Scientist: An aspartate sits in a short loop between two strands of the human SCART1 SRCR domain, facing an antibody Fv.

The target sequence is: LRLREGQSRCDGRVEVSLDGVWGRVLDDAWDLRGAGVVCRQLGCRGAQQAYDAPAPSRGSVQVALSRVRCLGTETRLTQCNVSATLQEPAGTSRDAGVVCS

The starting antibody is: VH: QVQLVQSGSELKKPGASVKVSCKASGYNFTDHAIHWVRQAPGQGLEWMGWILHEYNLPTYADDFKGRFVFSLDTSVSTAYLQISSLKAEDTAVYYCARRDTDLLALDYWGQGTLVTVSS VL: DIVMTQSPLSLPVTPGEPASISCKSSQSIFYSEKNKDMLAWYLQKPGQSPQLLIYWASDRLSGVPDRFSGSGSGTDFTLKISRVEAEDVGVYYCKQGGLTSAFGQGTKLEIK

This is the structural model for those sequences.
């Protein structure tokens, strides 16, 4: 798990490493429960913001997870209820972004 | 030595279920995904998907969403492929293979398990 | 999804002559994290499991003879065998190593 294109290690666009490959997290209903899991997993404090981040400018970054639904108590983002989409969803998919405390 | 040893061949009737095992040795089992690959008689290799201990859900290729279920038993370093509601077109050799995350490739393969579905 | 297309599908070769197999991906398989293309080549000899030959497009797995070489980038990749030997017969597959995985159709190399 890492954050990209942010001001610090504790904010930015979410990426996860699956099967040795870094990939994007897409979710059109990304919320603070998911952001909280991300922030805790990174050793950052709680989440202040969950936002829609722009897709990376380089189109070679694959989608790793889509439709992430966390209870908020999970210790790792990959333990939430997720869809591991092998295709980019059609239309207006949004990259998950976080701002941690 | 890294080794993947699969269970023996199976002869099944349509509508039955089968569970293929893949026992791994020679490495830390939970550090590497297991990929499953199907090869129907006379056909090429079909990637079915992968499973890794760290992740809550296995990943399935589109054609294998539904009747195909991957699972792990880390206490015996064994991966499983379960196929339910068997059809004649499920007749194939099923391989397990280890994914090396530095190579991003399938570096060790099981010997394959022939599943035959016949009336 | 990324489609891997191989050509030719059947390749009869005289022993001692070179062979060349093409693999094309429908999209770039470049992995910027490693600055390499995520392409692997596998050989399935008759009656055997597939075996890895080449990874990262051009890197030979330890123990693979140096008559095998991989090349290419982006979407176009080639496996070459400089002098085909009888033990090289079988079906060759390319595969991309991303999260969306697919094999090429295979190229059956035969001695004519």
């Amino acid at each position: 798990l890492r954050l990209r294109e942010g001001q610090s290690r504790c904010d930015g666009r979410v990426e996860v490493s699956l099967d040795g490959v870094w990939g994007r997290v897409l979710d059109d209903a990304w919320d603070l429960r998911g952001a909280g899991v991300v922030c805790r997993q990174l050793g950052c404090r709680g989440a202040q913001q969950a936002y829609d981040a722009p897709a990376p400018s380089r189109g070679s970054v694959q989608v790793a997870l889509s439709r992430v639904r966390c209870l908020g108590t999970e210790t790792r983002l990959t333990q939430c209820n997720v869809s591991a989409t092998l295709q980019e969803p059609a239309g207006t998919s949004r990259d998950a972004g976080v701002v941690c405390s | 030595q890294v080794q993947l040893v699969q269970s023996g061949s199976e002869l099944k009737k349509p509508g039955a279920s089968v569970k293929v095992s893949c026992k791994a040795s020679g490495y830390n089992f939970t550090d590497h995904a297991i990929h499953w690959v199907r090869q129907a008689p006379g056909q090429g290799l079909e990637w079915m998907g992968w499973i890794l201990h760290e992740y809550n859900l296995p990943t399935y290729a589109d054609d294998f969403k539904g009747r195909f279920v991957f699972s792990l038993d880390t206490s015996v370093s064994t991966a499983y492929l379960q196929i339910s509601s068997l059809k004649a077109e499920d007749t194939a050799v099923y391989y397990c293979a280890r994914r090396d995350t530095d190579l991003l490739a399938l570096d060790y393969w099981g010997q394959g398990t022939l599943v035959t579905v016949s009336s | 999804d990324i489609v891997m297309t191989q050509s030719p599908l059947s390749l009869p070769v005289t022993p001692g002559e070179p062979a060349s197999i093409s693999c094309k991906s429908s999209q770039s398989i470049f992995y910027s994290e490693k600055n390499k293309d995520m392409l692997a080549w596998y050989l399935q000899k008759p009656g055997q499991s597939p075996q890895l030959l080449i990874y990262w497009a051009s890197d030979r797995l330890s123990g693979v003879p140096d008559r095998f070489s991989g090349s290419g980038s982006g979407t176009d990749f080639t496996l070459k065998i400089s002098r085909v030997e009888a033990e090289d017969v079988g079906v060759y597959y390319c595969k991309q190593g991303g999260l969306t995985s697919a094999f090429g159709q295979g190229t059956k190399l035969e001695i004519k």

Colleague: Numbering each chain sequentially, that is target Asp19. All structures and outcomes here are predictions, untested by experiment.

Scientist: Heavy-chain Tyr55 touches target Leu18 and Thr78 and hydrogen-bonds to the Ser17 backbone. Suppose Tyr55Trp is introduced. What happens to binding?

Colleague: It likely improves, and this mutant becomes the parent sequence. Tryptophan also reaches target Val16, Leu65, Leu77 and Val82. Covering that hydrophobic patch apparently outweighs losing heavy-chain Glu54's salt bridge to target Arg76.

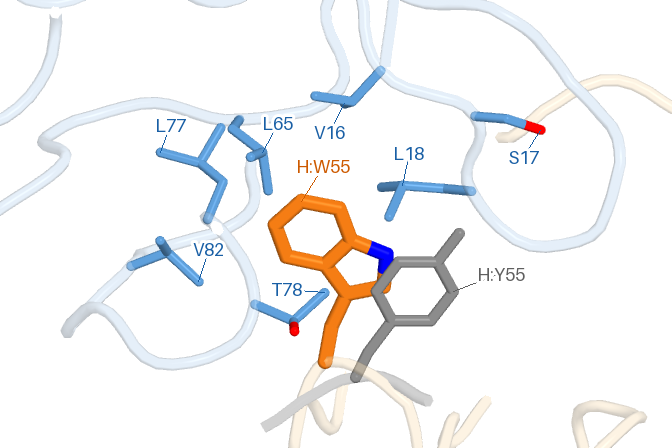
Heavy-chain Tyr55Trp, old side chain gray and new orange, with target Val16, Leu18, Leu65, Leu77 and Val82 in blue. Each close-up shows one of several predicted models, with close polar atoms joined by dashes; the description keeps to bonds found in a majority of the models.

Scientist: Heavy-chain Leu52 and Glu54 touch target Asp19 and Thr78 respectively, while light-chain Glu33 pairs with target Arg2 and contacts Trp22. Is heavy-chain Leu52Ala + Glu54Tyr + light-chain Glu33Gln a gain or a loss?

Colleague: A large predicted loss. The tyrosine hydrogen-bonds to target Asp19's backbone, but alanine loses contact and glutamine gives up the salt bridge. Any of the three could contribute.

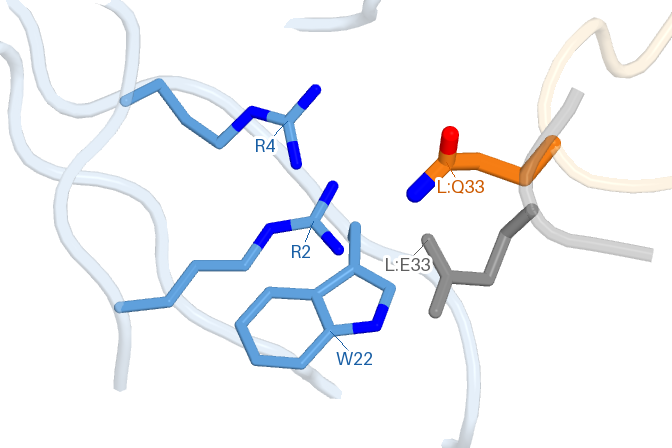
Light-chain Glu33Gln with target Arg2, Arg4 and Trp22.

Scientist: Heavy-chain Thr101 meets target Asp19 and Gly20, and light-chain Thr100 meets target Leu86. Does heavy-chain Thr101Tyr + light-chain Glu33Asp + Thr100Tyr lose or gain affinity?

Colleague: It gains predicted affinity, and all three carry forward. Light-chain Tyr100 adds contacts with target Gln62 and Gln87, hydrogen-bonding to Glu88 and the Val63 backbone. The other tyrosine keeps threonine's partners, and aspartate keeps the salt bridge. The wider reach may help, though no mutation is isolated.

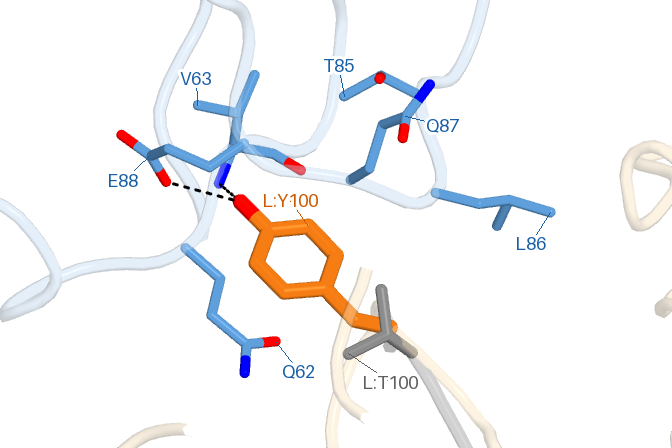
Light-chain Thr100Tyr with target Gln62, Val63, Leu86, Gln87 and Glu88.

Scientist: Heavy-chain Trp55Val + Tyr101Glu + light-chain Asp33Tyr replaces residues contacting the target's hydrophobic patch, Asp19 loop and Arg2. Is the complex more or less stable?

Colleague: Much less stable, as modelled. Valine hardly reaches the patch, glutamate puts negative charge beside target Asp19, and tyrosine trades the salt bridge for target Glu15, Trp22 and Val61. Each change plausibly costs something.

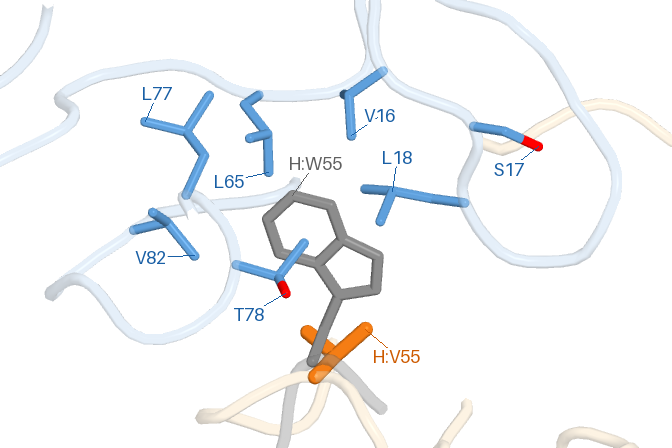
Heavy-chain Trp55Val with target Val16, Leu18, Leu65, Thr78 and Val82.

Scientist: Heavy-chain Thr59 rests against target Ala84 and Leu86, while light-chain Ser101 has no lasting contact. Does heavy-chain Thr59Glu + light-chain Ser101His lose affinity?

Colleague: No, predicted affinity rises, and both join the parent sequence. Glutamate adds a hydrogen bond to target Ala84's backbone, and histidine one to target Asp19. Either or both may explain it.

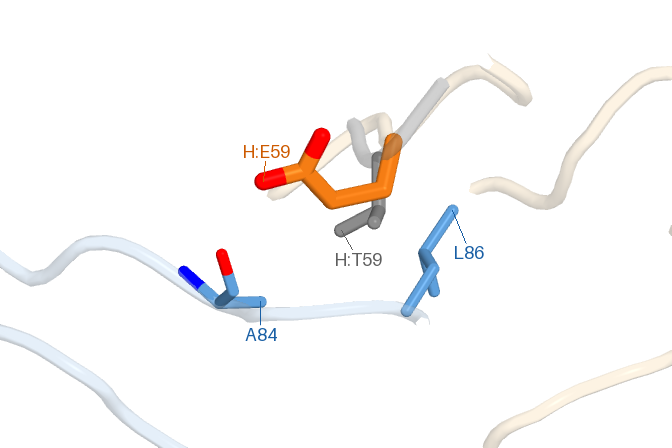
Heavy-chain Thr59Glu with target Ala84 and Leu86.

Scientist: Heavy-chain Glu54 touches target Thr78, heavy-chain Arg99 salt-bridges target Asp19, and heavy-chain Leu104 covers target Gly20 and Val21. What happens with Glu54Tyr + Arg99Lys + Leu104Ile?

Colleague: Binding is expected to weaken. Lysine and isoleucine keep their partners, but tyrosine only grazes target Thr78, and heavy-chain Trp50 loses target Ala84 and Leu86. Looser packing may be responsible.

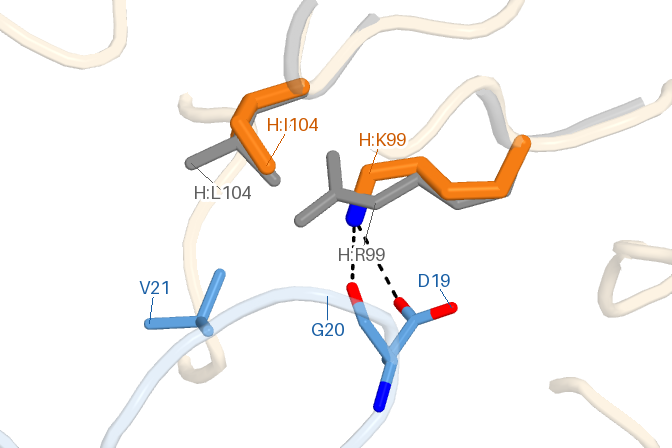
Heavy-chain Arg99Lys + Leu104Ile with target Asp19, Gly20 and Val21.

Scientist: Light-chain Leu99 nestles against target Leu18, Val21 and Ala64. Is heavy-chain Tyr101Phe + light-chain Asp33Asn + Leu99Tyr, which also alters partners of target Asp19 and Arg2, a gain or a loss?

Colleague: A large computed loss. Phenylalanine keeps its contacts, asparagine reduces the salt bridge to a hydrogen bond, and tyrosine adds bonds to the target backbone at Val21 and Gly23. Lost charge or extra bulk might matter, but the contacts don't explain so large a drop.

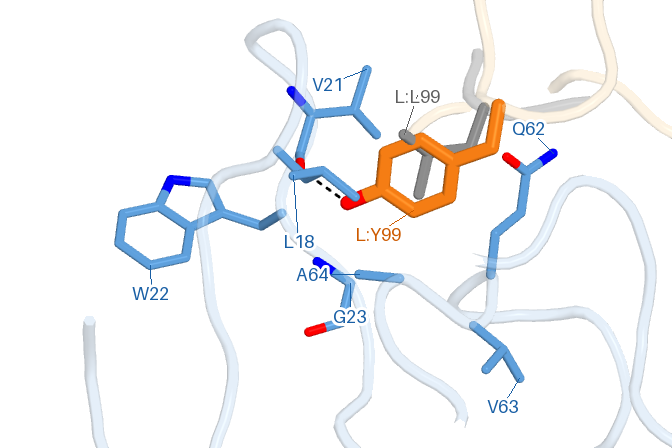
Light-chain Leu99Tyr with target Leu18, Val21, Gly23 and Ala64.

Scientist: Light-chain Asp33Thr + Leu99Pro replaces the same salt-bridging aspartate and nestled leucine. Does affinity fall or rise?

Colleague: It is predicted to fall sharply. Threonine only hydrogen-bonds to target Arg2. Proline touches just target Gln62, losing leucine's backbone bond to it. Lost hydrophobic contact and charge pairing are plausible causes.

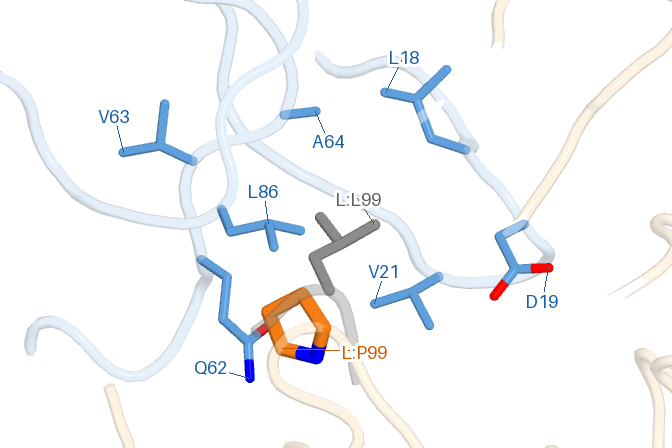
Light-chain Leu99Pro with target Leu18, Val21, Gln62 and Ala64.

Scientist: With just heavy-chain Glu54Tyr + Arg99Lys, at the contacts with target Thr78 and Asp19, is the complex more or less stable?

Colleague: Less stable, by prediction. Lysine keeps the salt bridge but fits less snugly, and tyrosine only brushes target Thr78. Either could be the cause.

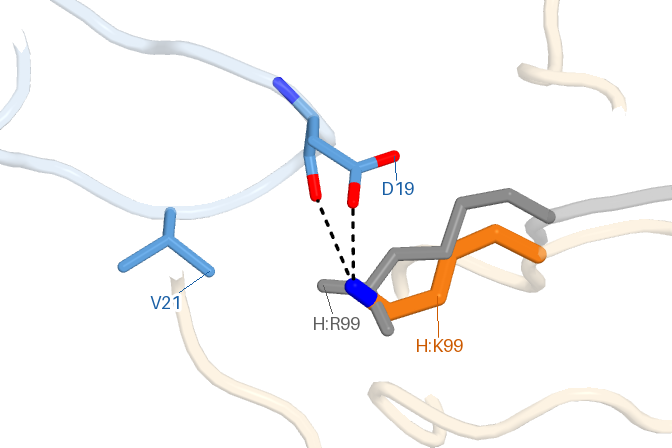
Heavy-chain Arg99Lys with target Asp19 and Val21.

Scientist: Heavy-chain Arg99Ser + light-chain Leu99Arg + Tyr100Trp changes partners of target Asp19, Leu18 and Glu88 respectively. Does it lose affinity?

Colleague: Yes, the predicted loss is large. Serine hydrogen-bonds to target Asp19 without pairing charges, arginine leaves target Leu18 and Ala64 despite new backbone bonds, and tryptophan retains only target Gln62. Several anchors seem to loosen together.

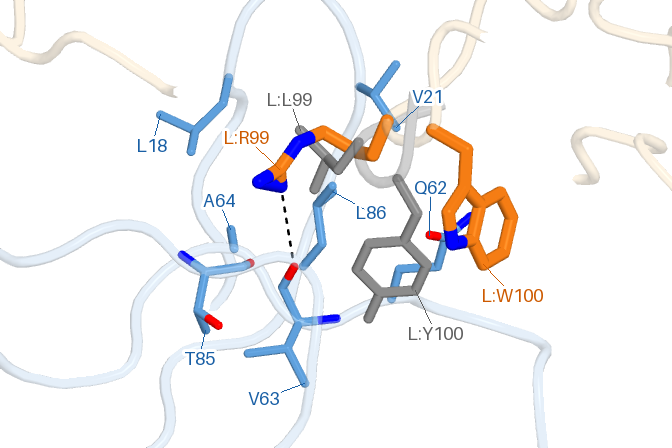
Light-chain Leu99Arg + Tyr100Trp with target Leu18, Val21, Gln62 and Leu86.

Scientist: Heavy-chain Asp107 has no persistent target contact. Suppose Asp107Leu goes in. What happens to binding?

Colleague: Little change is expected, so the parent sequence stays. Some contacts shift elsewhere, but leucine also stays off the target, which may explain the tolerance.

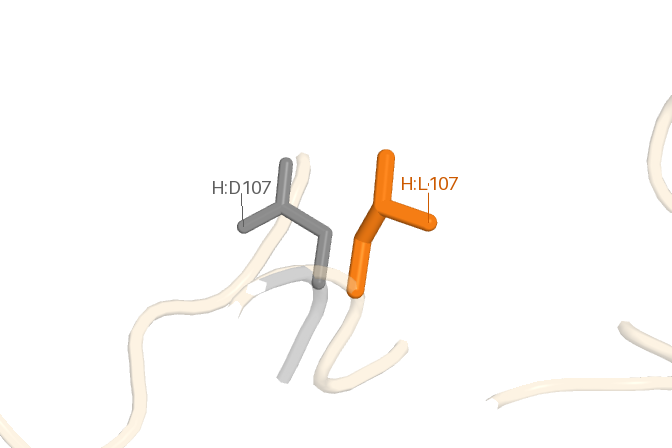
Heavy-chain Asp107Leu, with no target residue near enough to draw.

Scientist: Heavy-chain Leu104 covers target Gly20 and Val21, while light-chain Phe30 lacks a regular partner. Is heavy-chain Leu104Ile + light-chain Phe30His a gain or a loss?

Colleague: Neither, as modelled, and they aren't kept. Isoleucine covers the same residues and histidine merely skims target Ser60, so the interface seems little altered.

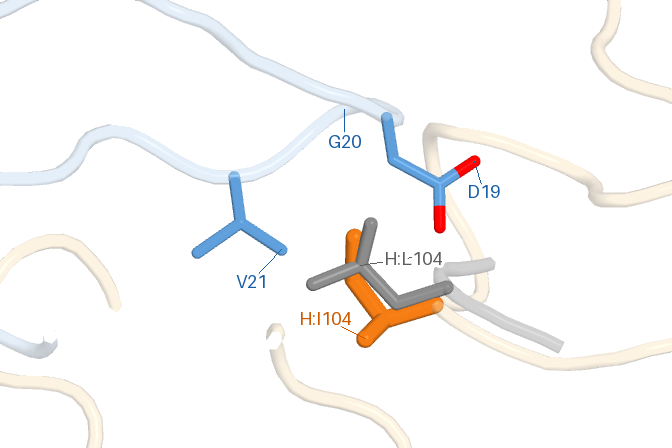
Heavy-chain Leu104Ile with target Asp19, Gly20 and Val21.

Scientist: Light-chain Gly98 lightly contacts target Val21 and Gln62. Does Gly98Leu lose or gain affinity?

Colleague: It loses a great deal of predicted affinity. Leucine adds no contact, while heavy-chain Trp50 loses target Ala84 and Leu86, and heavy-chain Tyr101 loses target Asp19. Perhaps the loop needs glycine's small size or flexibility here.

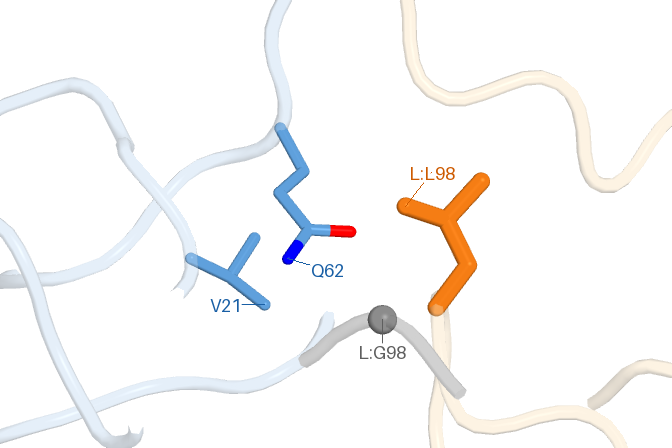
Light-chain Gly98Leu with target Val21 and Gln62.

Scientist: Light-chain Gly97 grazes target Val21. With Gly97Ile, is the complex more or less stable?

Colleague: About equally stable in the prediction, so the parent sequence stands. Isoleucine's contact is just as faint, suggesting room for a side chain but little to gain.

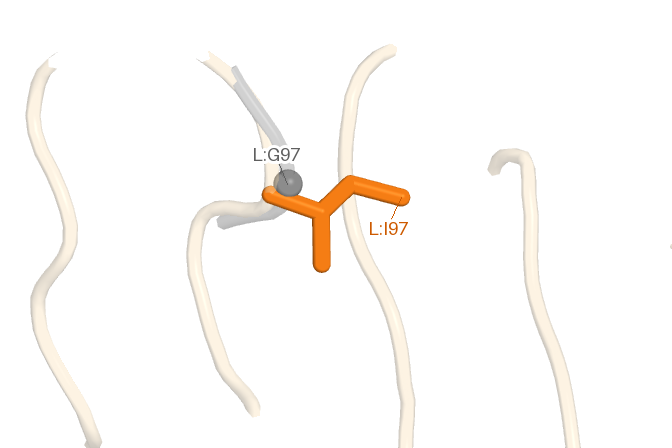
Light-chain Gly97Ile, with no target residue near enough to draw.

Scientist: Does heavy-chain Glu54Tyr + Leu104Ile, at the contacts with target Thr78, Gly20 and Val21, lose affinity?

Colleague: Yes, computed affinity drops. Isoleucine keeps its partners, but tyrosine holds none. Every mutant carrying Glu54Tyr fares worse, making it the likelier cause, though it never appears alone.

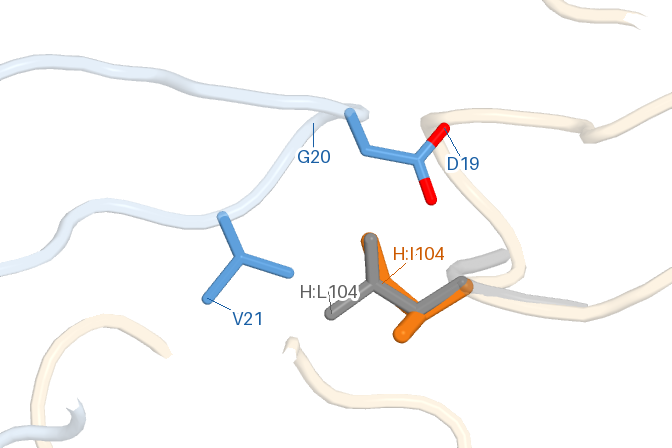
Heavy-chain Leu104Ile beside target Asp19, Gly20 and Val21.

Scientist: Which design is best overall?

Colleague: The one with heavy-chain Tyr55Trp + Thr59Glu + Thr101Tyr and light-chain Glu33Asp + Thr100Tyr + Ser101His. It is predicted to bind far better than the start, with a confidently modelled interface.

Its sequence is: VH: QVQLVQSGSELKKPGASVKVSCKASGYNFTDHAIHWVRQAPGQGLEWMGWILHEWNLPEYADDFKGRFVFSLDTSVSTAYLQISSLKAEDTAVYYCARRDYDLLALDYWGQGTLVTVSS VL: DIVMTQSPLSLPVTPGEPASISCKSSQSIFYSDKNKDMLAWYLQKPGQSPQLLIYWASDRLSGVPDRFSGSGSGTDFTLKISRVEAEDVGVYYCKQGGLYHAFGQGTKLEIK

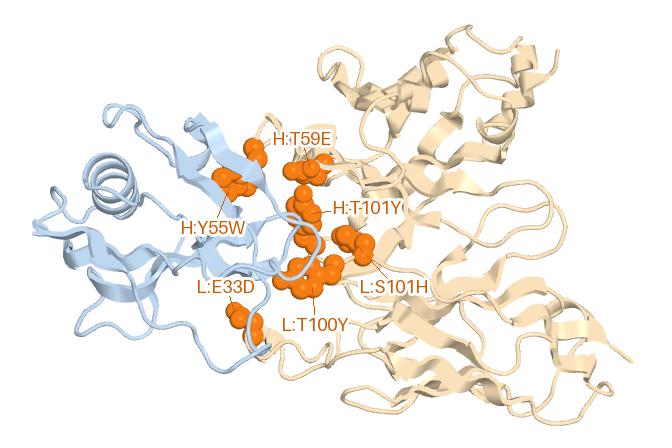
The final complex, target pale blue and antibody pale orange, with mutated side chains as orange spheres.

Scientist: What does this target want from a binder?

Colleague: The predictions favor surrounding target Asp19 with positive charge and hydrogen-bond donors: heavy-chain Arg99 and His35, and light-chain His101. They favor a large aromatic, heavy-chain Trp55, on the hydrophobic patch, the only gain traced to a single mutation, and aliphatic light-chain Leu99 against target Leu18 and Val21. Combined mutants also support an acid at light-chain 33 for target Arg2, and hydrogen bonds from light-chain Tyr100 and heavy-chain Glu59 around target Leu86.

They disfavor leucine in place of light-chain Gly98. Less certainly, because these mutations come in groups, they disfavor shrinking heavy-chain Trp55, replacing light-chain Leu99, tyrosine at heavy-chain 54, and negative charge beside target Asp19.